Biochemist: The target is an HD domain protein from Oscillospiraceae: MDELTKAYFFAQKAHLGQVDKGGNDYFLHPLAVSGKVKEIPLKVIALLHDVIEDTIFTADDLKSVGFSERTILAVMALSRKGDESYDDYLLRLSTNQDAVIVKIADLEHNADLSRISAPTQKDFARTQKYRAKLCFLKKIQKSV

The starting binder is a nanobody: EVQLVESGGGLVQAGGSLRLSCVASGITVRDALLAWYRQPPGNERDWVATISRRNILYADSVKGRFTVSRDNAKNTLYLQMNSLEPEDTATYYCWDINDDIWGQGTLVTVSS

Folding the sequences together gives this model.
Amino acid sequence: MDELTKAYFFAQKAHLGQVDKGGNDYFLHPLAVSGKVKEIPLKVIALLHDVIEDTIFTADDLKSVGFSERTILAVMALSRKGDESYDDYLLRLSTNQDAVIVKIADLEHNADLSRISAPTQKDFARTQKYRAKLCFLKKIQKSV
Amino acid sequence: EVQLVESGGGLVQAGGSLRLSCVASGITVRDALLAWYRQPPGNERDWVATISRRNILYADSVKGRFTVSRDNAKNTLYLQMNSLEPEDTATYYCWDINDDIWGQGTLVTVSS
């Protein structure tokens, strides 16, 4: 089983029973983020990017399944630590180029107001914050 | 209202050093996500460095030569620039990323 197919089914199983704020199957989020990147290794990372953060599975579990070190390091970089502010997290993940590309796709997906049928002022404010962080990541991506 | 004021720019010979300051009001520099950018003449703004509460990240072009620091009592962000090269000639800006507020910039000219 190739790594992309393995990541698809692993992430689907890991997120089973989770829902987003709209009540939709949470797996649809990593699937959508995977669709926003082109390279197969990046699609693998995108599918797995919330597994460590949002499920019981660990980096060791990903290693046991046979994911590459590249994949595991990027997923770890994308996983926010419990005592870590979002700004500290964002700056830390910026040391991993694969993580930057996937986080840009993640933020683009989250900043898409067209996904919200009746956006509130809170939704607009949240989207503005995502866009500021997106702007920063795109600028450092160009510089490195 | 957030305001950022850069200072410390000037003319310096290649190999020299210069320290830039960014004085902030309306935010607490200790906790803010702040960046230094520079705009060489006739070019786009380039990222130099970013600092968060616990982390600092540098562009490869300035690693080992430039150091970002803070003085929390003065609510001021610093950029110490060593081993300056003519290619470092630019207007330097500080940026409050979360509020999307830029300073007015300070010009650094490095002569050969």

How does it sit?

Structural biologist: These structures and binding effects are predictions, and experiments might disagree. Numbering runs sequentially along each chain, without an antibody scheme. The binder's CDR2 lies against the target helix carrying Asp87, Asp88 and Leu91. CDR3 and the framework meet a helical stretch including target Lys133, Phe136, Lys139 and Ile140, while CDR1 touches target Asp87.

Biochemist: What do T50P and I51Y do to that baseline?

Structural biologist: In CDR2, Thr50 rests against target Leu91 and Phe136, and Ile51 only grazes Leu91. Predicted affinity decreases sharply, and the candidate cannot be placed reliably. Proline may disturb the strand, or tyrosine may crowd the fold.

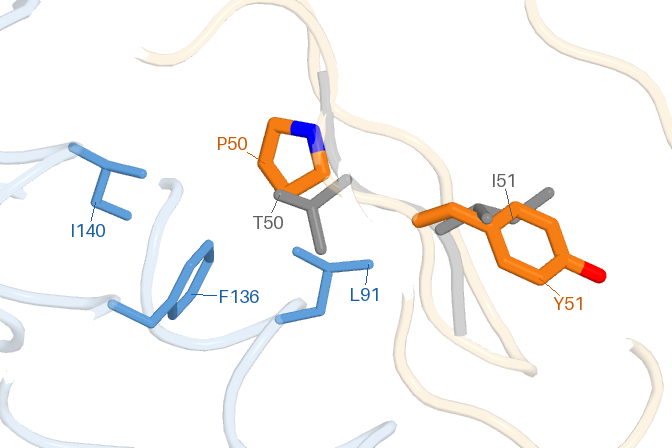
T50P and I51Y overlaid on the baseline pose, with old side chains gray, new ones orange, and target Leu91, Phe136 and Ile140 blue. Here and below, any dashes link polar atoms that lie close in one sampled model; the text counts only contacts that most of the models share.

Biochemist: And L33I with L57M?

Structural biologist: Leu33 in CDR1 touches target Asp87, and Leu57 in CDR2 touches target Leu91. The pair scores far below the baseline, with no dependable binding position. Both remain hydrophobic, so shape probably matters at one site or both.

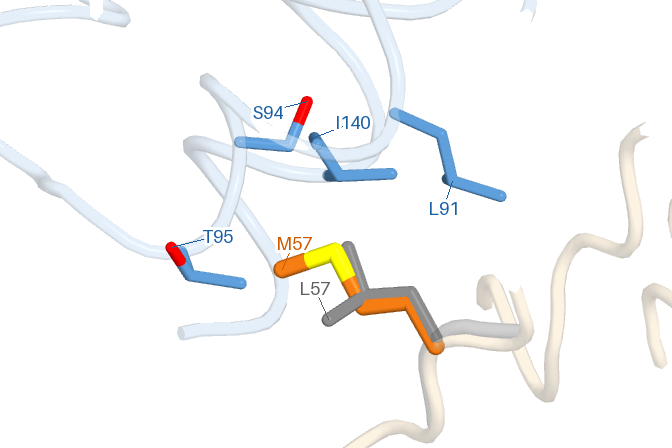
L57M overlaid on the baseline pose, near target Leu91, Thr95 and Ile140.

Biochemist: What about R53E and R54M?

Structural biologist: Both CDR2 arginines hydrogen-bond to target Asp88 through their backbones. Arg54 also forms a salt bridge with it and bonds to the backbone of target Asp83. Predicted binding is improved, making this the baseline. The backbone bonds survive and Met54 lies against Asp88, but the salt bridge and Asp83 bond go, and Glu53 puts like charge near Asp88. The contacts don't explain the gain.

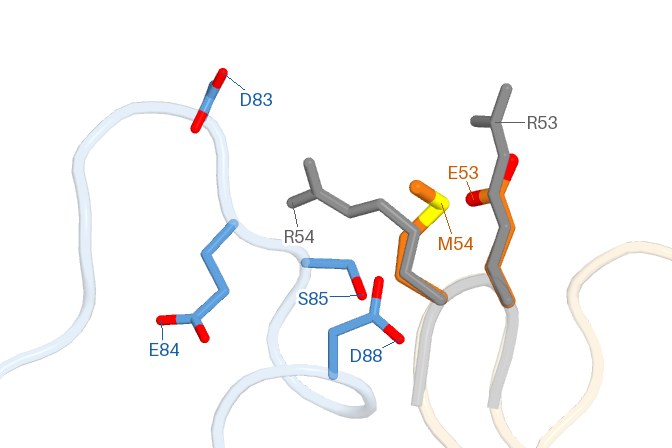
R53E and R54M beside target Asp83, Glu84 and Asp88.

Biochemist: Then E53S with I97P?

Structural biologist: Glu53 has that backbone bond to target Asp88, while Ile97 in CDR3 leans on target Phe136. Predicted affinity increases, and both mutations carry forward. Ser53 and Pro97 keep those contacts. Binder Leu33 now reaches Phe136 and Leu57 reaches target Thr95, although Ser52 leaves target Asp87. Relieved charge repulsion may help, as may a stiffer CDR3; their contributions can't be separated.

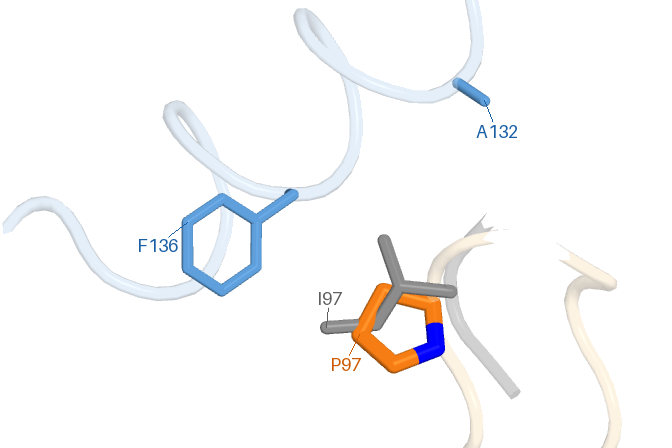
I97P beside target Ala132 and Phe136.

Biochemist: How do L33T and Y58W fare?

Structural biologist: Leu33 now spans target Asp87 and Phe136, while Tyr58 in CDR2 has no steady partner. There is a large predicted loss, and the binding position becomes uncertain. Threonine may cover Phe136 poorly, though tryptophan could also be responsible.

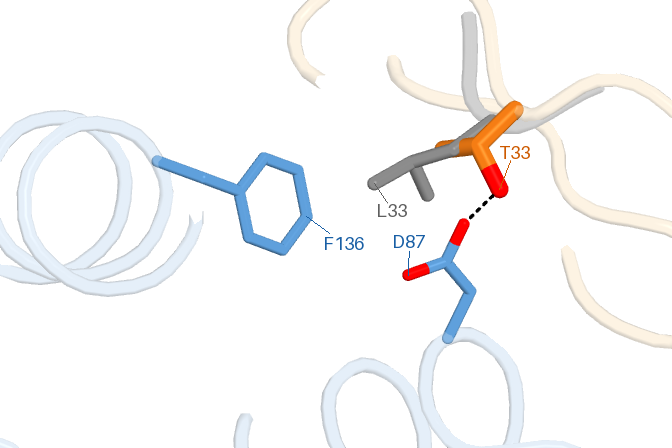
L33T near target Asp87 and Phe136.

Biochemist: Suppose the mutations are T50I and S53D.

Structural biologist: Thr50 touches target Leu91 and Phe136, and Ser53's backbone bonds to target Asp88. This candidate scores below the baseline. Yet Ile50 adds contact with target Ile140, binder Trp47 bonds to that residue's backbone, and binder Asn55 gains a bond to Asp88. Asp53 keeps the backbone bond but restores negative charge beside Asp88, which may outweigh those additions.

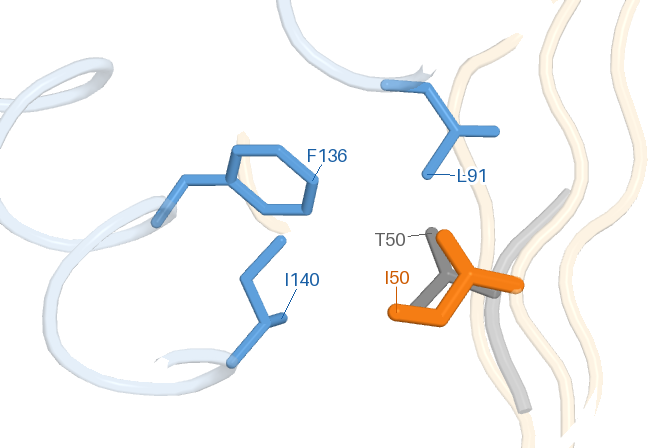
T50I among target Leu91, Phe136 and Ile140.

Biochemist: What does L57R do alone?

Structural biologist: Leu57 nestles against target Leu91 and Thr95. Arginine is expected to reduce affinity greatly, and no convincing complex emerges. A long, charged side chain probably suits this largely nonpolar patch poorly.

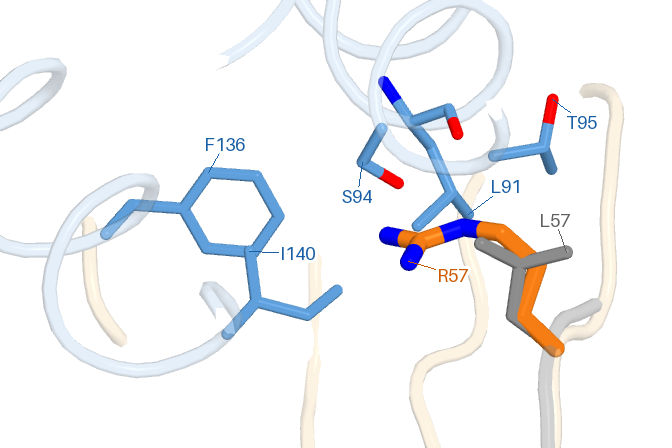
L57R overlaid on the baseline pose, near target Leu91, Thr95 and Ile140.

Biochemist: And S53Y with P97V?

Structural biologist: Ser53 supplies its backbone bond to target Asp88, and Pro97 meets target Phe136. Predicted binding is much reduced. Both contacts persist, but binder Leu33 loses Phe136, and Leu57 trades target Thr95 for Ser94. That undoes contacts gained when serine and proline arrived, suggesting that one or both help seat the binder.

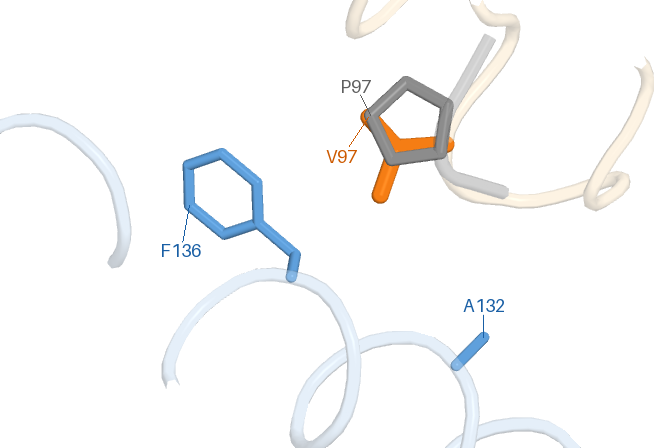
P97V beside target Ala132 and Phe136.

Biochemist: What happens with L33R and Y58W?

Structural biologist: Leu33 lies against target Asp87 and Phe136; Tyr58 makes no lasting contact. Predicted affinity decreases steeply, leaving no trustworthy arrangement. Arginine could in principle pair with Asp87, but might sacrifice nonpolar contact with Phe136. Y58W appears in the threonine candidate too, so it remains a suspect.

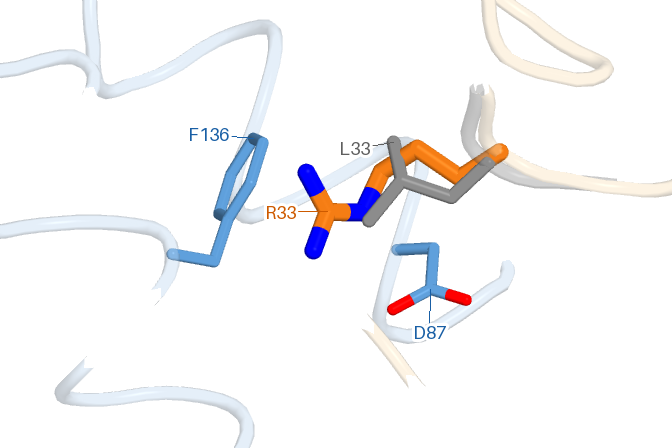
L33R overlaid on the baseline pose, near target Asp87 and Phe136.

Biochemist: And L33F paired with Y58V?

Structural biologist: Again Leu33 touches target Asp87 and Phe136, and Tyr58 has no stable target contact. The result scores far below the baseline. Phe33 retains both neighbours and Val58 gains none, so the contacts leave this loss unexplained.

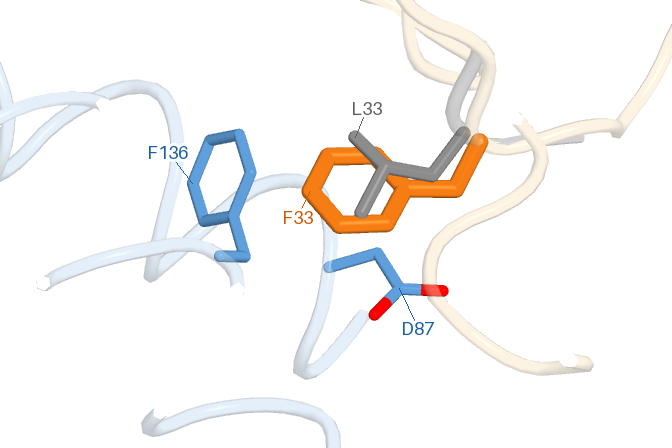
L33F beside target Asp87 and Phe136.

Biochemist: How about L57Y?

Structural biologist: It replaces the leucine against target Leu91 and Thr95. The predicted loss is large, with no reliable placement. Since uncharged tyrosine fares badly as well as arginine, the site seems to need leucine's size and shape.

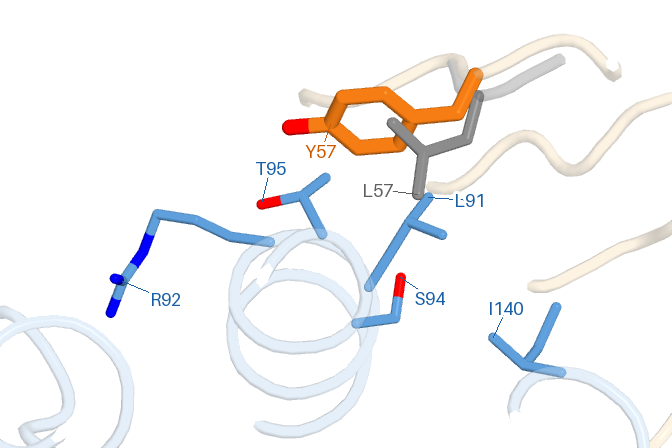
L57Y near target Leu91, Ser94 and Thr95.

Biochemist: What of L33Y with S52N?

Structural biologist: Leu33 contacts target Asp87 and Phe136, while Ser52 in CDR2 sits against target Asp88 and hydrogen-bonds to it. Together they are expected to reduce affinity substantially, and the binder's position is unresolved. Both replacements are larger, so either might crowd the target helix.

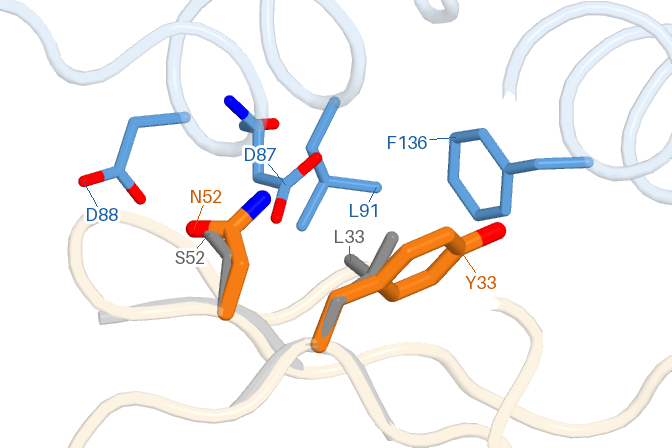
L33Y and S52N overlaid on the baseline pose, near target Asp87, Asp88 and Phe136.

Biochemist: And L57K with N98H?

Structural biologist: Leu57 covers target Leu91 and Thr95, and Asn98 in CDR3 hydrogen-bonds to target Asp87 and Lys133. Predicted binding is greatly reduced, without a credible complex. Lysine likely fits poorly, like the other replacements for Leu57, and histidine may not reproduce asparagine's bonds.

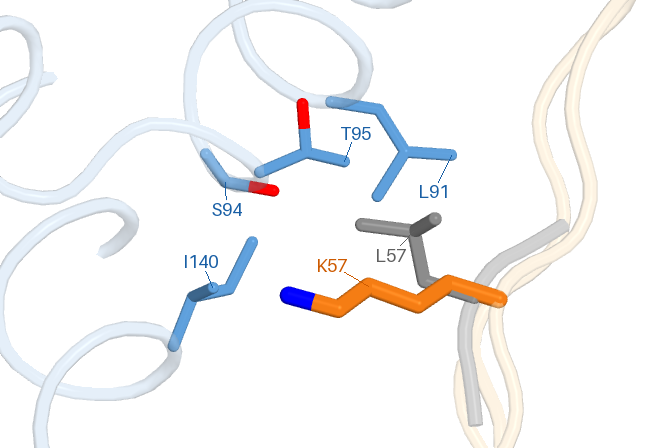
L57K near target Leu91, Ser94 and Thr95.

Biochemist: What does N55Y do?

Structural biologist: Asn55 in CDR2 bonds to the backbone of target Asp88 and touches Leu91. Tyrosine scores above the baseline and carries forward. It gives up that bond, but hydrogen-bonds to target Glu84 and lies against Glu84, Asp88, Leu91 and Arg92. Binder Met54 also gains contact with target Asp83 and Glu84. The ring probably covers the nonpolar parts of these side chains while its hydroxyl suits the carboxylate.

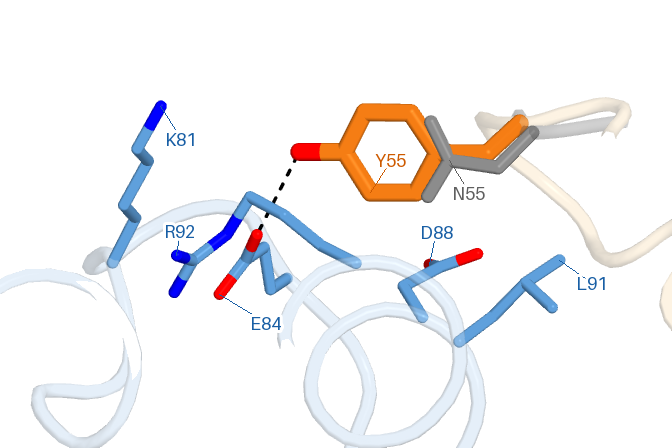
N55Y among target Glu84, Asp88, Leu91 and Arg92.

Biochemist: Then Y55D with N98V?

Structural biologist: Tyr55 spans target Glu84, Asp88, Leu91 and Arg92, and Asn98 bonds to target Asp87 and Lys133. Predicted affinity decreases markedly, and no binding position is convincing. Aspartate would put negative charge near acidic residues, and valine's side chain cannot hydrogen-bond. Either could account for it.

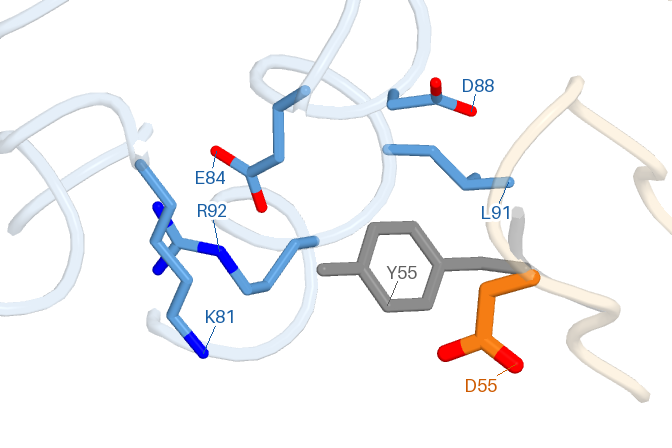
Y55D overlaid on the baseline pose, near target Glu84, Asp88, Leu91 and Arg92.

Biochemist: And M54K with Y55R?

Structural biologist: Met54 touches target Asp83, Glu84 and Asp88, and Tyr55 bonds to Glu84 while lying along the neighbouring helix. This brings a large predicted loss. Lys54 keeps only its Asp88 contacts. Arg55 forms a salt bridge with Glu84 and still touches Asp88, Leu91 and Arg92, but sits near positively charged target Lys81 and Arg92. Repulsion and lost packing may outweigh the bridge.

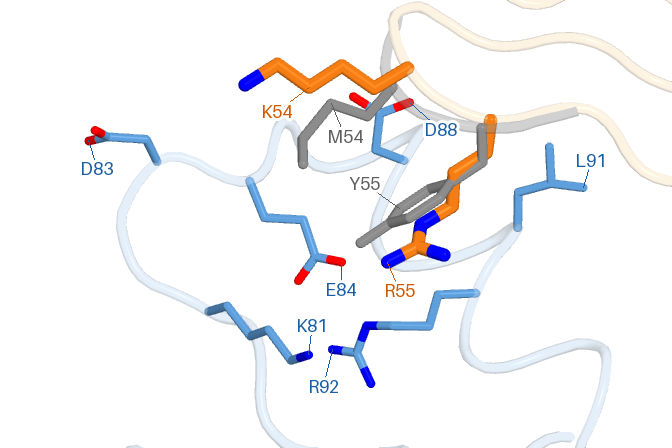
M54K and Y55R among target Lys81, Asp83, Glu84, Asp88 and Arg92.

Biochemist: Which design comes out best overall?

Structural biologist: The one carrying R53S, R54M, N55Y and I97P: EVQLVESGGGLVQAGGSLRLSCVASGITVRDALLAWYRQPPGNERDWVATISSMYILYADSVKGRFTVSRDNAKNTLYLQMNSLEPEDTATYYCWDPNDDIWGQGTLVTVSS

Its predicted binding is far better than the start's, and its interface is modelled with confidence.

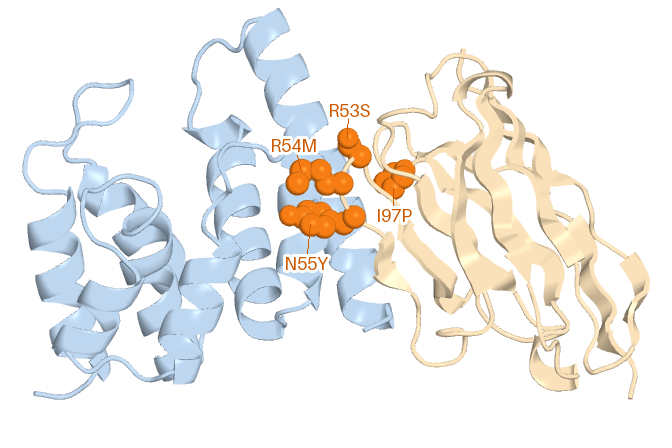
The final complex, with the target pale blue, the binder pale orange and side chains differing from the start as orange spheres.

Biochemist: So what does this target want from a binder?

Structural biologist: The predictions favor close-fitting, uncharged side chains at the CDR2 contacts, despite the acidic surface. Around target Asp88, that means a small hydrogen-bonding Ser52, backbone bonds from Ser53 and Met54, and the aromatic Tyr55 reaching target Glu84 and Arg92. Target Leu91 and Phe136 form a nonpolar patch served by binder Leu33, Thr50, Leu57 and Pro97. The binder's Asn98 amide links target Asp87 and Lys133, while its Trp47, Trp95 and Trp102, never varied here, cover the stretch from target Cys135 to Val144.

Tyrosine at binder position 55 and leucine at 57 have the clearest support, from single mutations; the other preferences rest on pairs. The predictions argue against bulk or charge at 57, charge at 55, replacing Leu33, and probably an acid at 53. Extra contacts or a salt bridge alone do not guarantee a predicted gain.